# A nanobody against a death-on-curing family toxin

A tyrosine stands on a helix of the target, a type II toxin-antitoxin system death-on-curing family toxin from Paenibacillus. It belongs to a site of mixed nonpolar and charged side chains, which the starting nanobody meets with its three binding loops, CDR1, CDR2 and CDR3.

Target sequence: MIELTTEDIQQLHDDMIAEHGGIPGTKDPGRIDFIAQQPFEVIFGQETYPDLFSKAAAYLVLIARSHMFFDANKRTAAYACHVFLLRNGWTLMMPDFMYERIVLEAAQGFRTIKATAQELRRWGHEIE

Starting nanobody: QVQLVESGGGLVQAGGSLRLSCAVSGRTFSTTFVGWFRQAPGKEREFVATIVRLADLTLYADSVKGRFTISRDTAKNMVFLQMNSLKIEDTALYYCAVKRGLSLQGVYEPSRYNYWGQGTQVTVSS

Every structure and effect here comes from comparing computed models, and none is measured. Each mutant is judged against the reference, the best design so far. Numbering runs sequentially along each chain and follows no antibody scheme.

## L57Q and L102I

Binder L57 in CDR2 touches target I127. Binder L102 in CDR3 nestles among target Y79, H82, V83 and L86, its backbone hydrogen-bonded to H82. As a result of L57Q and L102I, predicted affinity decreases. Both new side chains keep the old neighbors, but the hydrogen bond disappears. This mutant alone cannot assign the loss to either change.

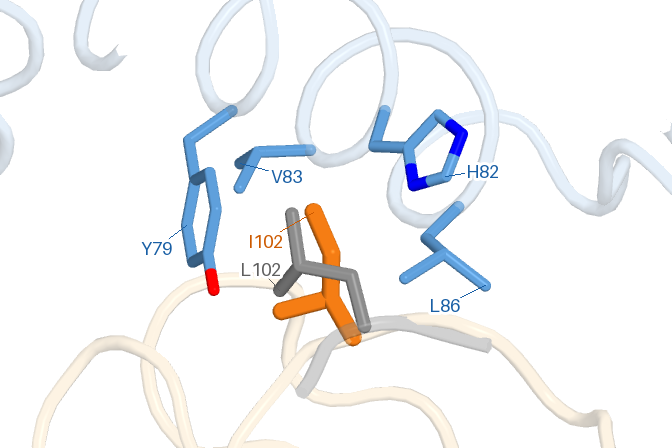
L102I is shown with the old side chain gray, the new one orange, and target Y79, H82, V83 and L86 blue. Throughout, dashed lines are the polar contacts of just the one model drawn; the text follows the consensus of the predictions, so the two can differ.

## L54P

Binder L54 in CDR2 rests against target L12 and V83, and its backbone hydrogen-bonds to R87. For L54P, the computed binding verdict is strongly unfavorable. No reliable binding arrangement emerges. Proline may distort the loop, and it lacks leucine's reach.

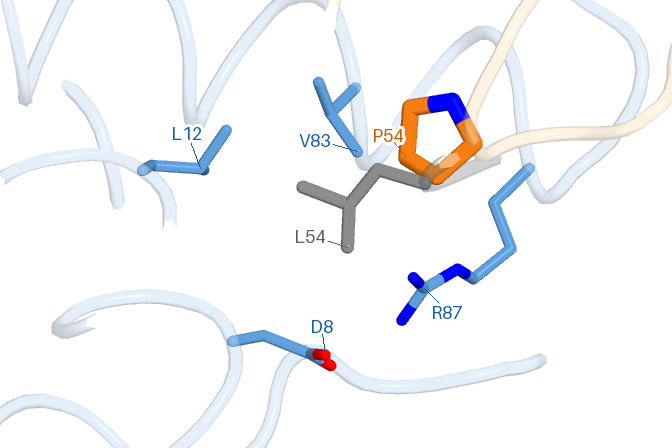
L54P is shown with target D8, L12, V83 and R87.

## R27E

Binder R27 in CDR1 touches target A18. R27E, compared with the reference, is predicted to preserve affinity. Glutamate keeps the contact, suggesting that charge matters little here. Like other neutral changes, it is not carried forward.

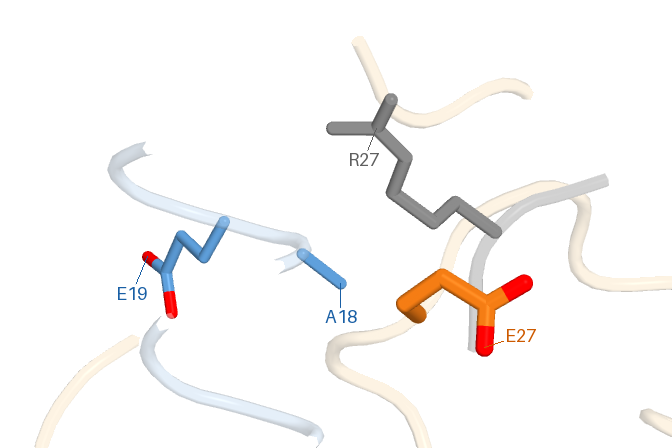
R27E appears beside target A18 and E19.

## L54D

The binder leucine that meets target L12, V83 and R87 becomes aspartate. As a result of L54D, modelled affinity falls sharply. The complex is too uncertain to assign contacts, but a short, charged side chain probably pays heavily to shed water beside nonpolar residues.

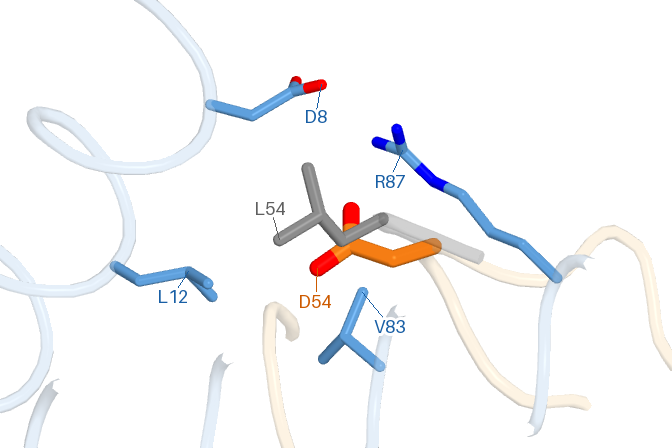
L54D is shown with target D8, L12, V83 and R87.

## L104Y

Binder L104 in CDR3 lies against target T91 and I127. Looking at L104Y, the predicted verdict is neutral. Tyrosine reaches the same partners, so there seems to be room for a ring but no reward for it.

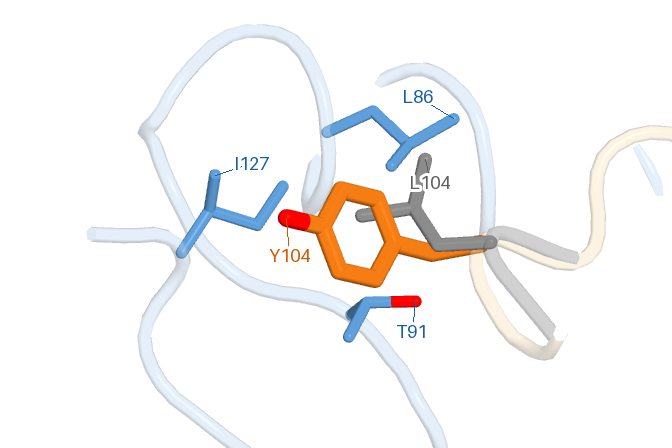
L104Y appears with target L86, T91 and I127.

## F29L

Binder F29 in CDR1 covers target D15, A18 and E19 along a helix. F29L is expected to preserve the reference's affinity. Leucine makes no consistent contact, which suggests that the ring contributes little on this acidic surface.

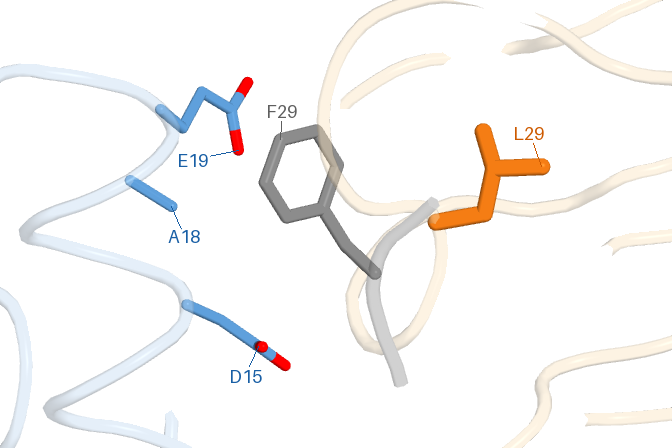
F29L appears beside target D15, A18 and E19.

## T31Y and L59F

Binder T31 in CDR1 touches target Y79, while binder L59 in CDR2 grazes target I127. As a result of T31Y and L59F, computed affinity decreases. The new rings meet Y79 and I127 respectively, but binder A55 loses target L86 and binder L57 loses I127. Added bulk at either position may displace CDR2.

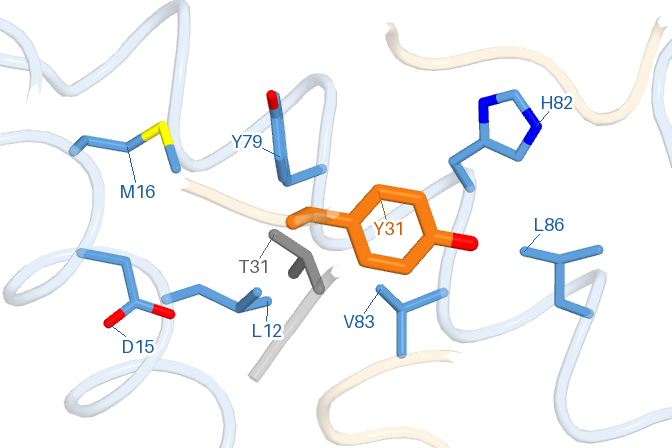
T31Y is shown among target residues including D15, M16, Y79 and V83.

## L102I

This change isolates binder L102, which contacts target Y79, H82, V83 and L86. For L102I alone, the modelled verdict is neutral. Isoleucine keeps Y79 and H82 but gives up V83, L86 and the backbone hydrogen bond, a tolerance the contacts do not explain. The earlier loss therefore probably reflects L57Q, alone or in combination.

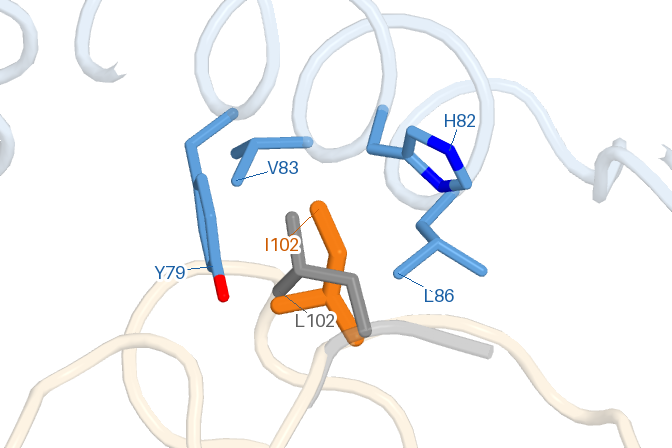
L102I appears with target Y79, H82, V83 and L86.

## A55E

Binder A55 in CDR2 sits against target L86. A55E, compared with the reference, is predicted to reduce affinity. Glutamate trades that contact for a salt bridge with target R87, while binder L54 loses target L12 and its backbone bond to R87. The ion pair apparently fails to repay the disturbed fit.

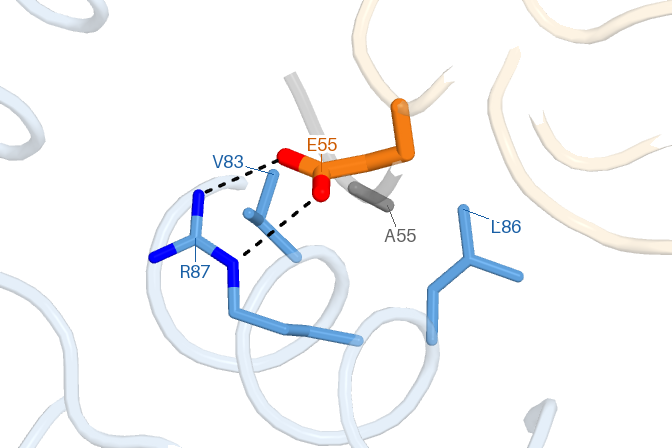
A55E is shown with target V83, L86 and R87.

## L102F and L104R

Binder L102 meets target Y79, H82, V83 and L86, and binder L104 meets target T91 and I127. As a result of L102F and L104R, expected affinity decreases. The nanobody cannot be placed with confidence. Crowding by the ring and the new charge are both plausible causes.

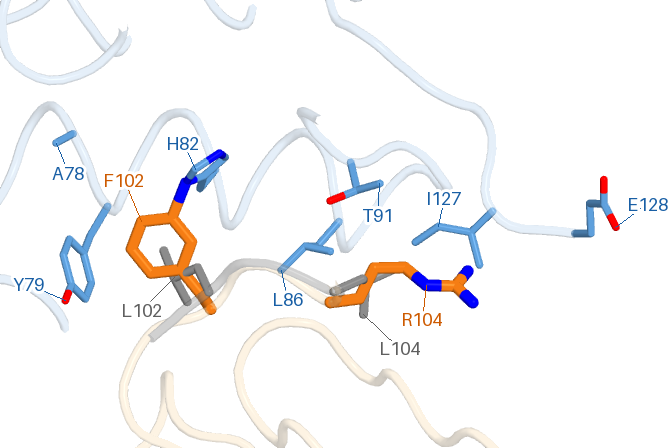
L102F and L104R appear among target residues including Y79, H82, L86, T91 and I127.

## L104I

Binder L104, against target T91 and I127, becomes its beta-branched isomer. Looking at L104I, the computed verdict is neutral. Both contacts persist, and binder R100 adds packing against its salt-bridge partner, target E19. As with tyrosine, exact shape seems unimportant here.

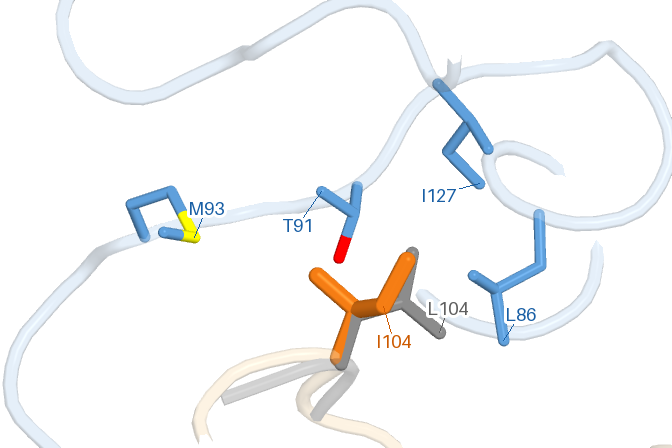
L104I is shown with target L86, T91, M93 and I127.

## R27K

Binder R27, beside target A18, changes to another positive residue. R27K is predicted to leave affinity level with the reference. Lysine keeps the contact and hydrogen-bonds to the A18 backbone, perhaps merely replacing a bond to water.

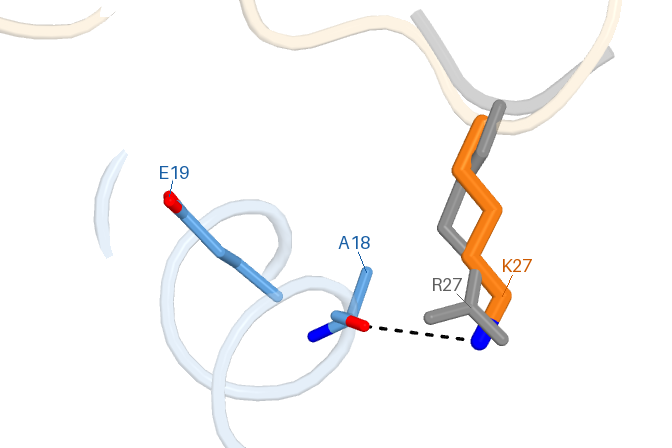
R27K appears beside target A18 and E19.

## L59I and G101R

Binder L59 only brushes target I127, as binder G101 in CDR3 does target Y79. With L59I and G101R, modelled affinity holds. Binder I59 has no lasting contact, R101 forms a salt bridge with target D96, and binder L102 loses target V83. Gains and losses may cancel.

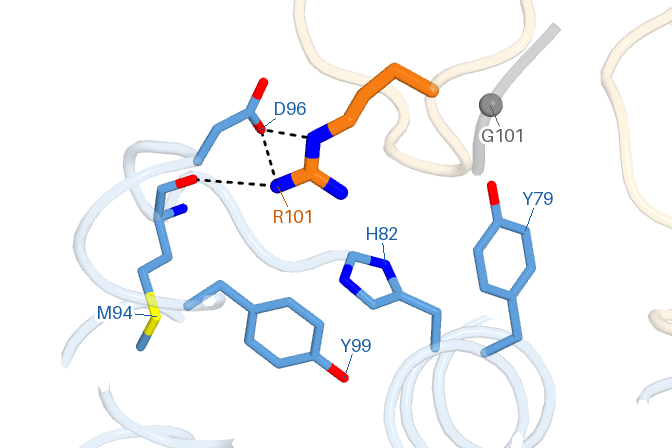
G101R is shown with target Y79, H82, M94, D96 and Y99.

## F29L and L54Y

Binder F29 lies over target D15, A18 and E19, while binder L54 meets target L12, V83 and R87. For F29L with L54Y, the predicted verdict is favorable, and this mutant becomes the reference.

Binder L29 only skims E19. Y54 retains leucine's packing and backbone bond, and also touches and hydrogen-bonds to target D15, which gains a salt bridge from binder R53. Because F29L alone is neutral, L54Y probably drives the gain, though the changes may cooperate. Tyrosine seems suited to this boundary, offering a ring to the nonpolar patch and a hydroxyl to the neighboring acid.

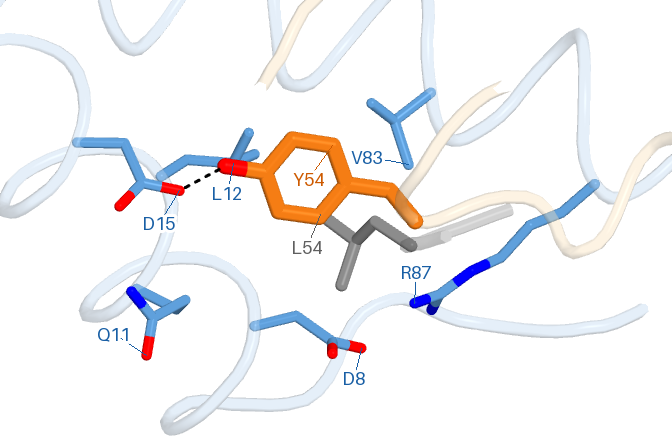
L54Y appears with target D8, Q11, L12, D15, V83 and R87.

## Q105S

Binder Q105 in CDR3 leans on target M93. Q105S, compared with the new reference, is predicted to preserve affinity. The shorter serine scarcely reaches M93, implying that this contact is worth little.

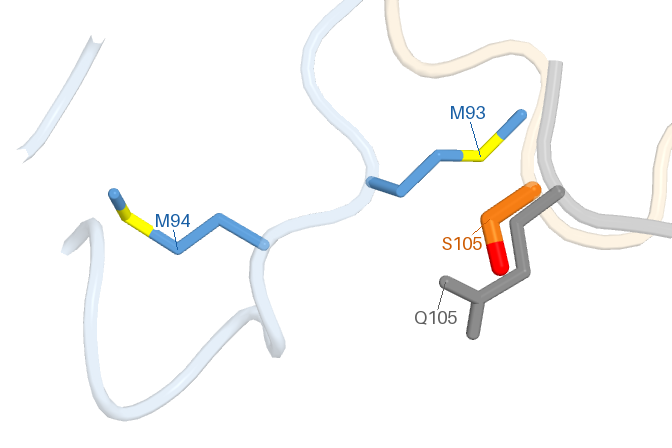
Q105S is shown beside target M93 and M94.

## T31I and E109P

In the current reference, neither binder T31 nor binder E109 in CDR3 consistently touches the target. As a result of T31I and E109P, computed affinity decreases. Neither replacement makes a stable contact, so the interface offers no explanation. Altered loop shape is one possibility.

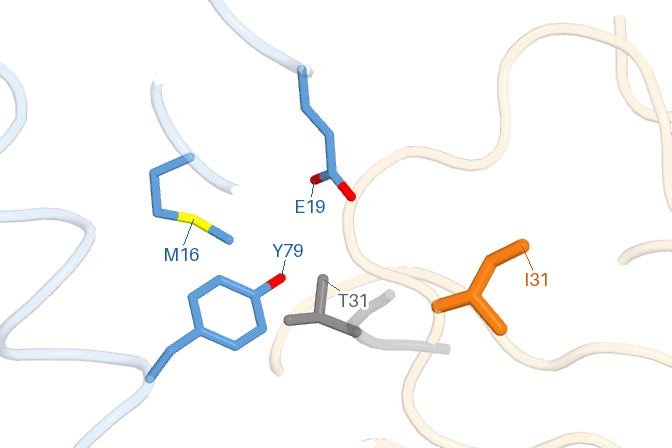
T31I appears with target M16, E19 and Y79.

## T32F

Binder T32 in CDR1 has no regular partner on the target. Looking at T32F, the predicted verdict is strongly favorable, and the mutant becomes the reference. Phenylalanine settles against target Y79, V83 and L86, while binder A55 loses its contact with L86. The ring probably buries a nonpolar helix face that threonine is too short to reach, easily outweighing the lost alanine contact.

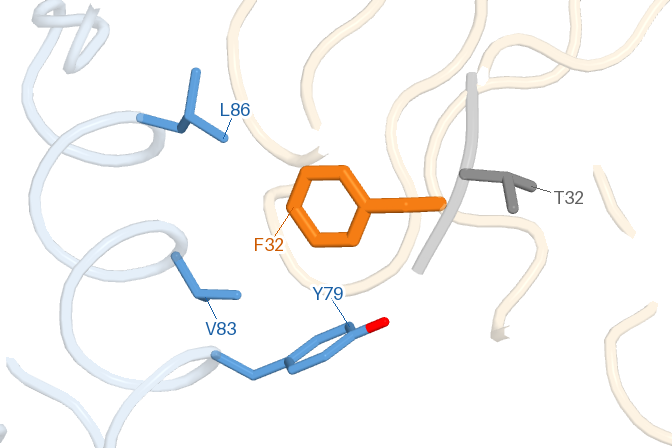
T32F is shown with target Y79, V83 and L86.

## The resulting design

The best design carries F29L, T32F and L54Y, and its predicted binding is far better than that of the starting nanobody.

Final sequence: QVQLVESGGGLVQAGGSLRLSCAVSGRTLSTFFVGWFRQAPGKEREFVATIVRYADLTLYADSVKGRFTISRDTAKNMVFLQMNSLKIEDTALYYCAVKRGLSLQGVYEPSRYNYWGQGTQVTVSS

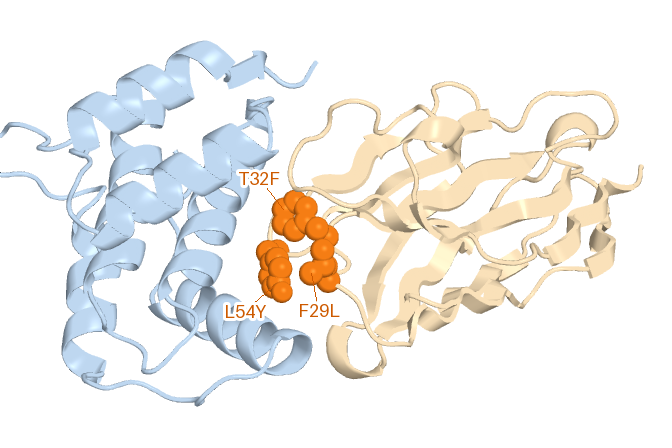
The whole complex shows the target in pale blue, the binder in pale orange, and the changed side chains as orange spheres.

## What the target wants

Above all, the predictions favor covering the helix face formed by target Y79, V83 and L86, with an aromatic ring at binder position 32. Binder L102 completes the cover at target Y79 and H82. At position 54 they favor tyrosine, which spans target L12, V83 and D15 while its backbone holds R87, with binder R53 supplying a positive partner for D15.

In the final model, the backbone of binder L104 hydrogen-bonds to target T91, and binder S103 bonds to the backbone of target L92. Leucine, isoleucine and tyrosine serve about equally at position 104 in the starting design. Binder positions 27, 29 and 105 tolerate the changes tried.

The predictions argue strongly against proline or aspartate at position 54, and plainly against glutamate at 55. They also disfavor L57Q with L102I, T31Y with L59F, L102F with L104R, and T31I with E109P. Overall, they favor added nonpolar coverage, with polar bonds placed where they leave the existing packing intact.